The target is a phosphopantetheine-binding protein from Pseudonocardiaceae, and the sequence used here may be just one domain of it.

Target sequence: MNTRDQVRLAWAEVLDVESVPDDVNFFELGGDSLLLIVLLERLNAFTERDLEAADLFQHSTVTAQVELLNSPETKRELVELGATNRRGLIGRARQGN

The binder is a nanobody (VHH) of 122 residues, numbered sequentially along the chain rather than by an antibody scheme.

Starting nanobody: QVQLVESGGGVVQAGGSLRLSCAASGSTSNINRMAWYRQAPGNVRRLVAAISRRLGLTNYEDSVRGRFTISRDNAENTVSLQMNSLKPEDTAIYYCNVKVFNGGLSGVSRSWGQGTQVTVSS

The two are predicted to dock like this:
Amino acid sequence: MNTRDQVRLAWAEVLDVESVPDDVNFFELGGDSLLLIVLLERLNAFTERDLEAADLFQHSTVTAQVELLNSPETKRELVELGATNRRGLIGRARQGN
Amino acid sequence: QVQLVESGGGVVQAGGSLRLSCAASGSTSNINRMAWYRQAPGNVRRLVAAISRRLGLTNYEDSVRGRFTISRDNAENTVSLQMNSLKPEDTAIYYCNVKVFNGGLSGVSRSWGQGTQVTVSS
């Protein structure tokens, strides 16, 4: 299942519809802030990103969310930065402090 | 909050198989995604395979696709990695990871296992 199908599925489940248009705002399709939190939970299951509600407010269509999730440098770099931060030393908080 | 116990690592000849297992305990109801990462000597930790908890949707690094299979048992909160056709370049410390959705606007956190060594000799 590709990213677009995963996002469409999440929207369809959250909004309780059989299909969704890709370029219509979530809130214009009957979404609200409570349903946005459910969508946030669903989308976080599909990505190594740690998505926040602000991401979904800024990327409020299926297409925009697909583009966000397919951004490879952000996802890969966050994981690598996590590992680098553990070995980073001078002047930074350490696990050994 | 979530504790992870890994098992199944070891030394194996090229072409062999190993099965890694990771059992999650503690506050497991909000686990949202389970994954295996690996870190080879001199390299950064990188994703090997992941599985979504609800739908069982999988994602694999290209170099392991078709050789490795991630699976889960939601009743036991266990994720496994079946590794077939192992190659020397698969040698690494393998880490279990879970992504937990705590609710609210910024409510994700991650837990990591201590890692298990996999060594593939030629």

The site centers on a helical stretch of the target from I37 to F46 and the loop that follows, T47 to L51. M1 and the helical residues Q6, L9 and E13 complete it. Every structure and effect described here is a computed prediction, and binding has not been measured.

Each mutant is built on the current lead, initially the starting nanobody, and compared with it. Replacements are always in the binder, and the residues they contact belong to the target.

The first mutant is R54N+L57Q, in CDR2. R54 forms a salt bridge with E13 while lying against the like-charged R42, and L57 touches Q6 and F46. Predicted binding is reduced. The binder shifts, N54 finds no steady partner, and Q57 hydrogen-bonds to Q6 but leaves F46. The new bond probably fails to make up for the lost charge pair and hydrophobic contact.

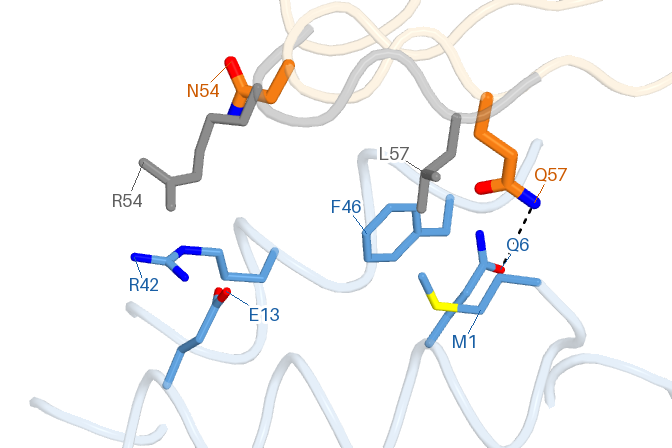
R54N and L57Q near target M1, Q6, E13, R42 and F46, with old side chains in gray, new ones in orange and target residues in blue. Here and below, any dashes link polar atoms that lie close in one sampled model; the text follows the consensus of the predictions, so the two can differ.

S29A+G104A changes a CDR1 serine with no steady contact and a CDR3 glycine that grazes I37 and L40. Predicted binding is essentially unchanged, and the starting design stays the current lead. A104 rests against I37, but the pose shifts and binder K99 loses its salt bridge to D50, so gain and loss may cancel.

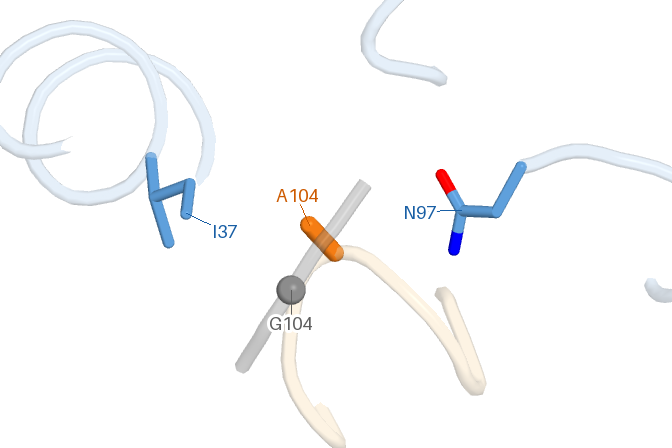
G104A with target I37 and N97.

In R33G+L55K, the CDR1 arginine lies against A45 and T47, hydrogen-bonds to their backbone and pairs with E48, while L55 in CDR2 touches F46. The mutant is predicted to destabilize the complex severely. The binder can no longer be placed reliably. Glycine removes everything the arginine side chain offered, a plausible cause, although the lysine may contribute.

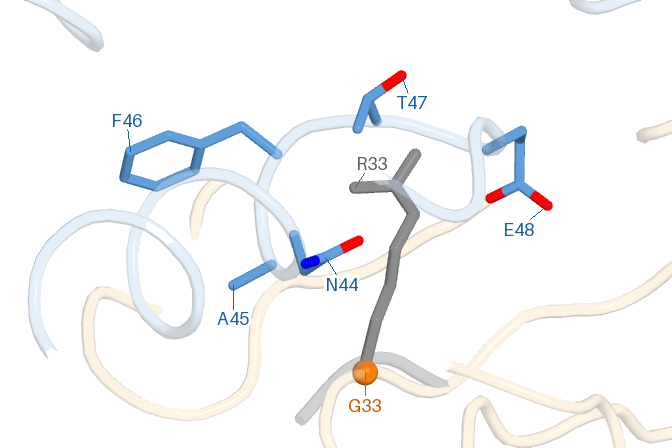
R33G overlaid on the current lead's pose, with target N44 to E48.

Next comes N32I+V108N. N32 in CDR1 hydrogen-bonds to E41 and the backbone of E41 and A45, and V108 in CDR3 leans on D50. The pair is predicted to improve binding and becomes the current lead. I32 lies along E41, N44 and A45, while N108 hydrogen-bonds to N44 and D50. In the shifted pose, binder R33 gives up its E48 salt bridge and bonds to the F46 backbone, and L55 largely leaves F46. Isoleucine may suit the helix face, where even polar side chains offer carbon to pack against, and asparagine the polar patch nearby. Their shares of the gain cannot be separated.

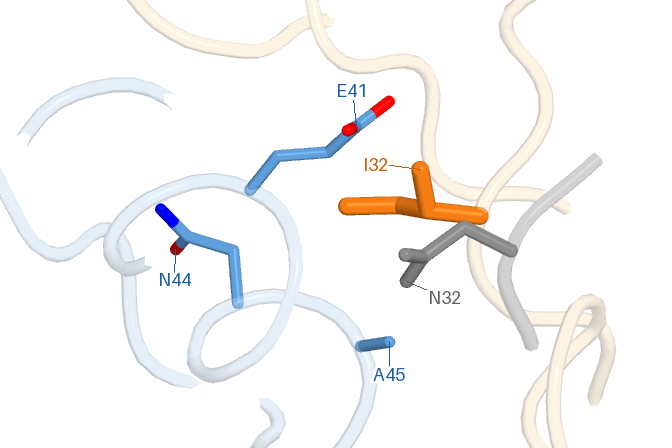
N32I with target E41, N44 and A45.

I32N+R33V acts on the isoleucine covering E41, N44 and A45 and on the arginine that bonds to the A45 and F46 backbone. Predicted binding is sharply reduced, and no dependable pose emerges. Since the starting design docks with N32, suspicion falls mainly on V33, whose side chain cannot donate hydrogen bonds.

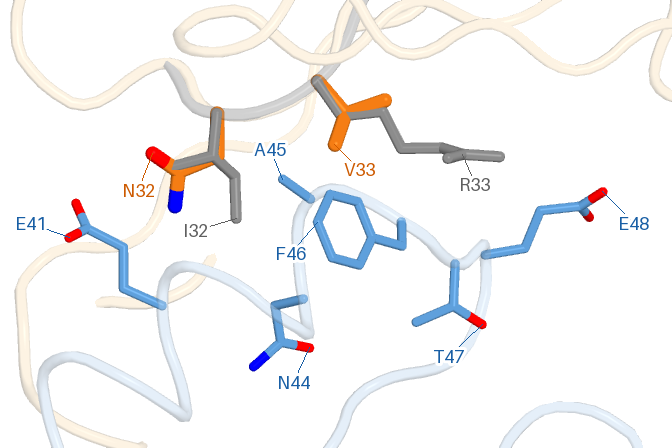
I32N and R33V overlaid on the current lead's pose, with target E41 and N44 to E48.

L57A+K99D replaces a leucine touching M1, Q6 and F46 and a CDR3 lysine that hydrogen-bonds to N44 and the backbone of N44, T47 and R49. This is predicted to impair binding greatly, leaving the binder's position uncertain. Lysine's ammonium group suits backbone carbonyls where a helix ends, whereas aspartate would likely be repelled by them and by nearby D50. Alanine also offers less hydrophobic surface.

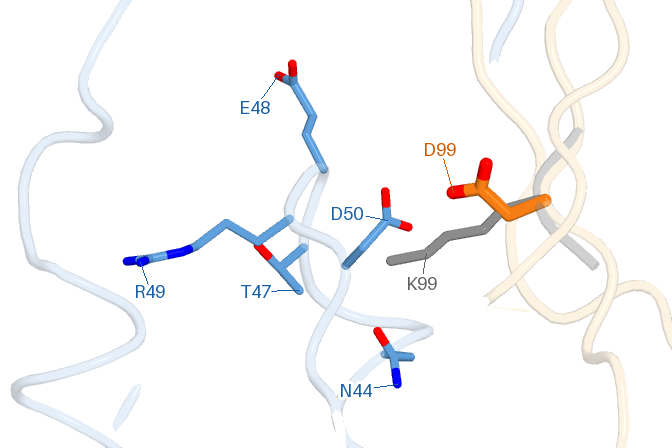
K99D overlaid on the current lead's pose, with target N44 and T47 to D50.

G104S+S109L involves two CDR3 residues: the glycine skims I37 and L40, and the serine has no lasting contact. The mutant is predicted to diminish binding. S104 only brushes L40, and L109 finds no partner. As the pose shifts, binder L105 gains contact with I37 and A53, but K99 loses a hydrogen bond to N44 and S52 leaves F46. The cost may therefore be indirect.

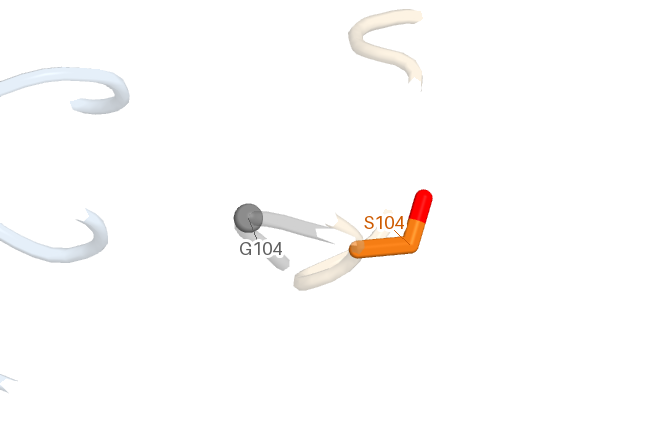
G104S with the earlier binder overlaid on the new pose, and no target residue near enough to draw.

R33L+F101N alters the arginine bonded to the A45 and F46 backbone and a CDR3 phenylalanine resting on I37, L40 and E41. A large destabilization of the complex is predicted, with no trustworthy docking. Leucine cannot supply the arginine's hydrogen bonds, and asparagine is a small, polar substitute for a ring, so either could be responsible.

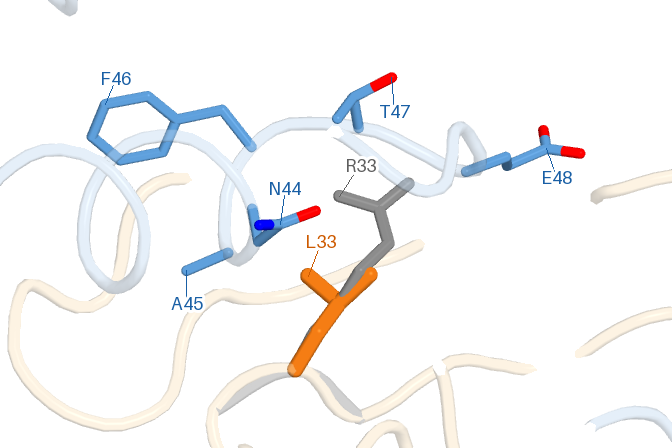
R33L overlaid on the current lead's pose, with target N44 to E48.

I32V+R54Y+K99T reaches all three CDRs, where I32 covers the helix face, R54 pairs with E13, and K99 bonds to N44 and the following loop. Predicted binding is much reduced, and the model settles on no clear arrangement. Two positive charges disappear opposite an acidic site, and threonine is probably too short to reach the lysine's partners.

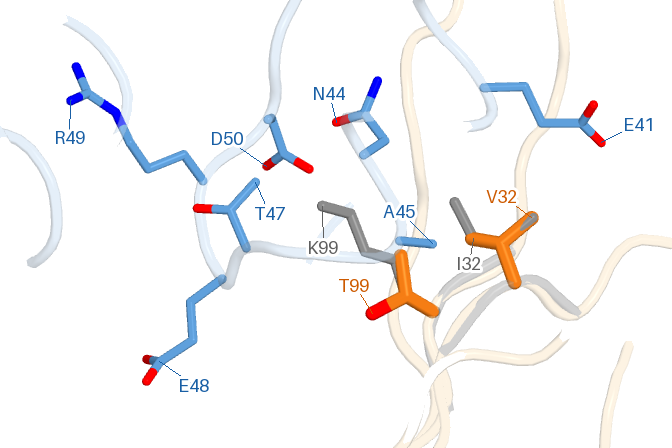
I32V and K99T overlaid on the current lead's pose, with target E41, N44, A45 and T47 to D50.

With F101N+G107D, the ring on I37, L40 and E41 changes along with a CDR3 glycine that has no steady contact. The mutant is predicted to impair binding severely and cannot be docked with confidence. With R33 intact this time, the result points toward the lost ring, though aspartate could also disturb the loop.

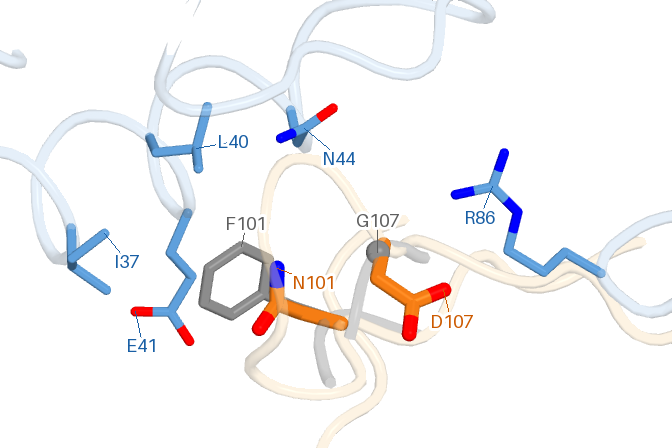
F101N and G107D overlaid on the current lead's pose, with target I37, L40, E41, N44 and R86.

F101Y+S111D changes the same phenylalanine and a CDR3 serine that does not engage the target. Predicted binding is greatly reduced. In a shifted pose, Y101 hydrogen-bonds to the I37 backbone and touches E41 but loses L40, and D111 contacts nothing steadily. The hydroxyl may pull the ring off its hydrophobic seat, or the added negative charge may be unwelcome.

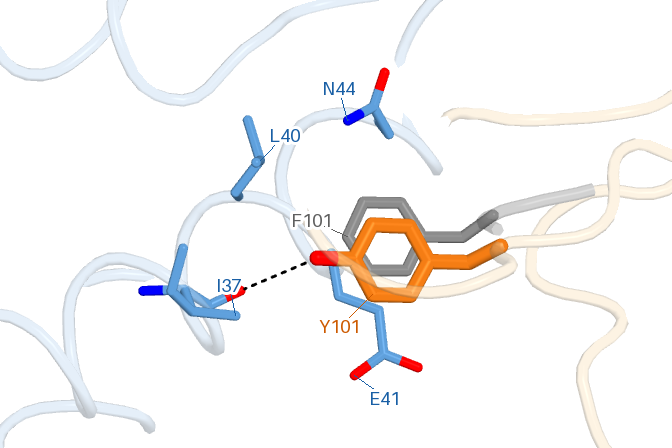
F101Y with target I37, L40, E41 and N44.

L55D+L57I returns to CDR2, where L55 now only grazes F46 and L57 touches M1, Q6 and F46. These replacements are predicted to stabilize the complex, and both pass into the current lead. I57 keeps the leucine's partners, while D55 sits near the like-charged E13. The contacts do not explain the gain, though the branched isoleucine may fit more snugly.

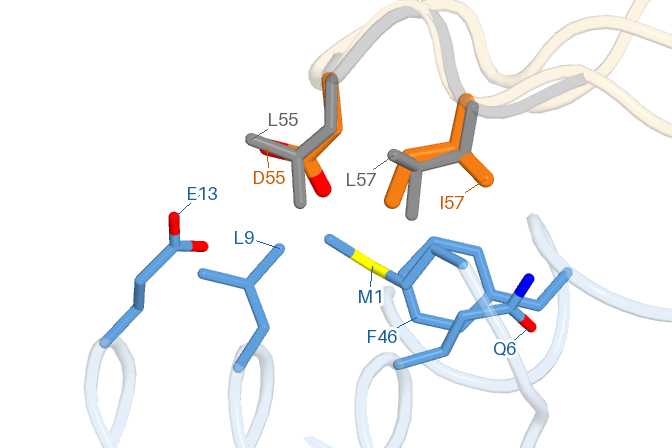
L55D and L57I with target M1, Q6, L9, E13 and F46.

I32V+F101H changes two residues on the target helix, I32 against E41, N44 and A45, and F101 against I37, L40 and E41. The prediction is for greatly diminished binding, without a credible pose. Valine is smaller than isoleucine and histidine more polar than phenylalanine, so both may cover the helix less well.

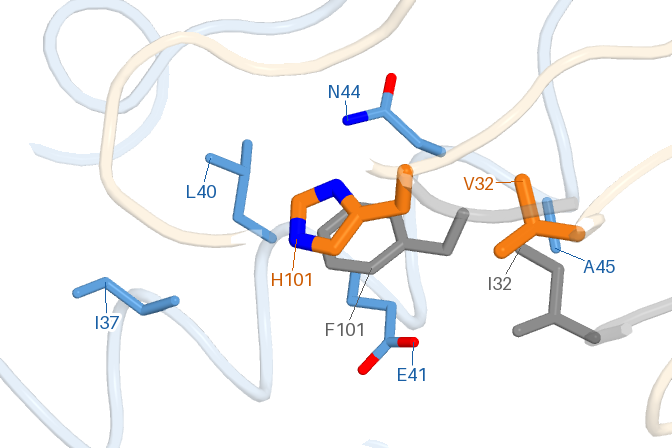
I32V and F101H with target I37, L40, E41, N44 and A45.

F101V+G104A+N108S stays within CDR3, altering the phenylalanine on the helix, the glycine skimming L40 and the asparagine bonded to N44 and D50. It is predicted to destabilize the complex strongly, and the binding mode is left unresolved. A104 was tolerated earlier, so the likelier causes are valine's lack of bulk and serine's shorter reach.

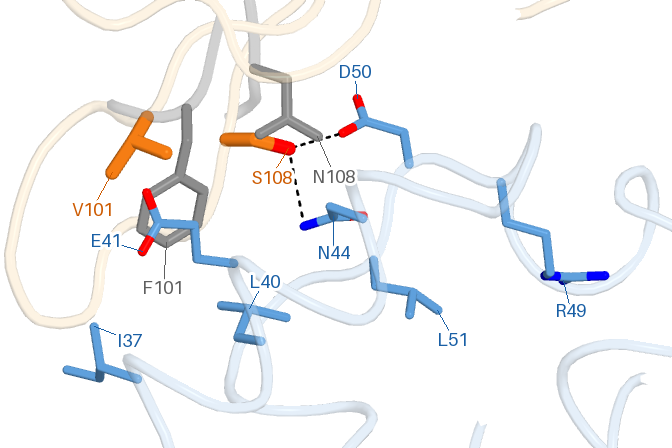
F101V and N108S with target I37, L40, E41, N44 and R49 to L51.

In N30G+G103F+S106L, neither N30 in CDR1 nor S106 in CDR3 currently has a steady contact, and G103 just brushes I37. The combination is predicted to boost binding and takes over as the current lead. F103 lies on I37 and E41, L106 also meets I37, and G30 stays off the target. Binder F101 gives up I37, while N108 settles against N44. Fuller burial of the hydrophobic I37 is the likely benefit, though no replacement is tested alone.

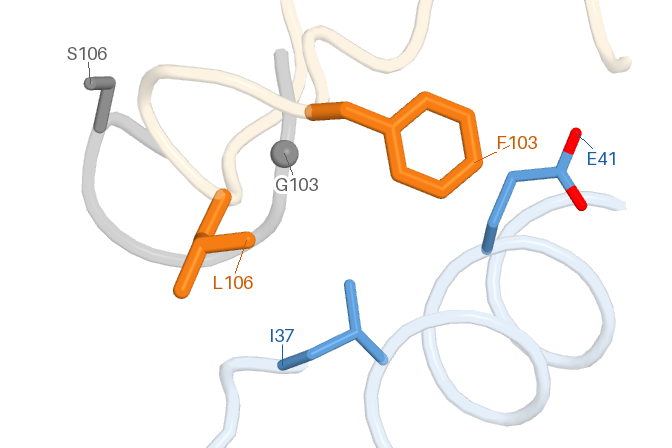
G103F and S106L with target I37 and E41.

R54Q+I57T+R110K replaces the partner of E13, the isoleucine on M1, Q6 and F46, and a CDR3 arginine that pairs with D50 and bonds to the E48 backbone. Predicted binding is heavily reduced, with no reliable placement. Glutamine cannot form a salt bridge, threonine is less hydrophobic, and lysine keeps the charge but may not span both of arginine's partners.

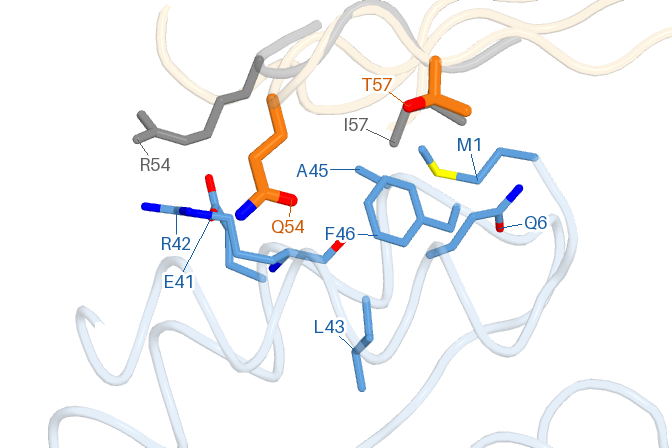
R54Q and I57T overlaid on the current lead's pose, with target M1, Q6, E41, R42, L43, A45 and F46.

R33S+I57S+R110Y changes the arginine at the end of the helix, the isoleucine beside F46 and the arginine paired with D50. This set is predicted to impair binding drastically, and no convincing complex forms. Backbone hydrogen bonds, hydrophobic packing and a salt bridge are probably all weakened at once, so the blame cannot be assigned.

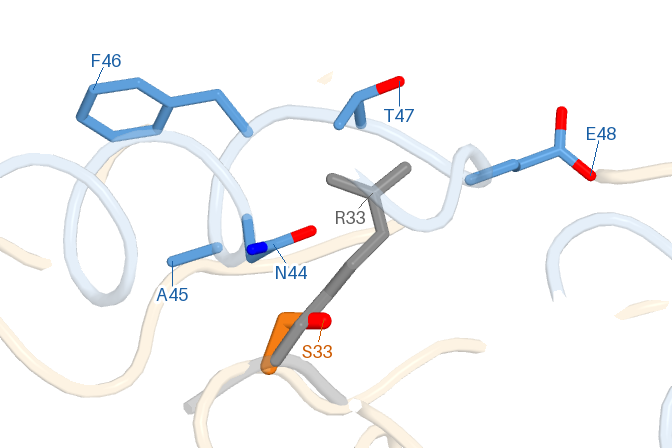
R33S overlaid on the current lead's pose, with target N44 to E48.

I32L+N108F takes on the isoleucine along E41, N44 and A45 and the asparagine bonded to N44 and D50. The complex is predicted to be far less stable, and its geometry is uncertain. Phenylalanine brings bulk without hydrogen bonds to a polar patch, and leucine's different branching may fit the helix poorly.

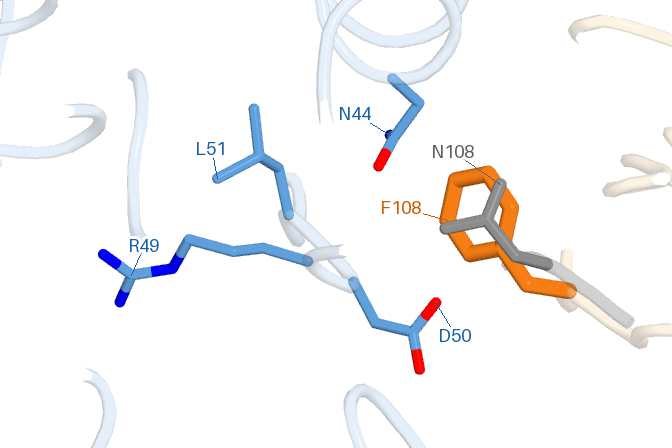
N108F overlaid on the current lead's pose, with target N44 and R49 to L51.

I57L+N102D+F103Y changes the isoleucine on M1, Q6 and F46, a CDR3 asparagine without steady contact, and the ring on I37 and E41. The mutant is predicted to diminish binding. L57 keeps M1 and Q6 but loses F46, D102 has no partner, and Y103 adds V38. Binder D55 loses a contact with L9, and K99 a hydrogen bond to N44. These losses may outweigh the tyrosine's extra contact.

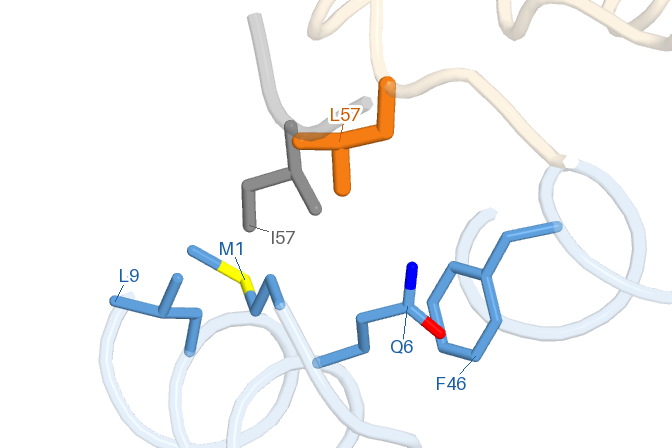
I57L with target M1, Q6, L9 and F46.

The best design overall is therefore the one carrying N30G+N32I+L55D+L57I+G103F+S106L+V108N. Its predicted binding is greatly improved over the start, and its interface is modelled with confidence.

Final nanobody: QVQLVESGGGVVQAGGSLRLSCAASGSTSGIIRMAWYRQAPGNVRRLVAAISRRDGITNYEDSVRGRFTISRDNAENTVSLQMNSLKPEDTAIYYCNVKVFNFGLLGNSRSWGQGTQVTVSS

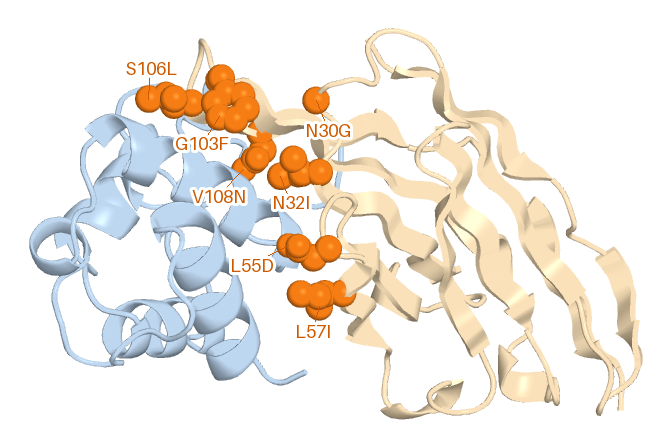
The final complex, with the target in pale blue, the binder in pale orange and side chains that differ from the start as orange spheres.

Because replacements always come in groups, the lessons for single positions are inferences. The predictions favor long, positive binder side chains around the end of the target helix and its acidic loop: R33 for the A45 and F46 backbone, K99 for N44 and the T47 and R49 backbone, and R110 for the E48 backbone and D50. R54 supplies a further positive charge for E13. A modest polar residue, N108, suits N44 and D50, while the binder's framework residues Y37 and L47, never varied, meet E48.

Along the helix, the predictions favor hydrophobic side chains of the right shape: I32 over E41, N44 and A45, F101 over L40 and E41, and F103 and L106 around I37. Isoleucine is also preferred at binder position 57, against M1, Q6 and F46. Aspartate is accommodated at 55, beside L9, despite the nearby E13.

They disfavor replacing R33, K99 or F101, since every mutant that does so fares far worse, even with tyrosine at 101. Also best avoided are removing the charge at 54, placing small or polar residues at 57, trading N108 for serine or a bulky ring, and assuming that valine or leucine can stand in for I32.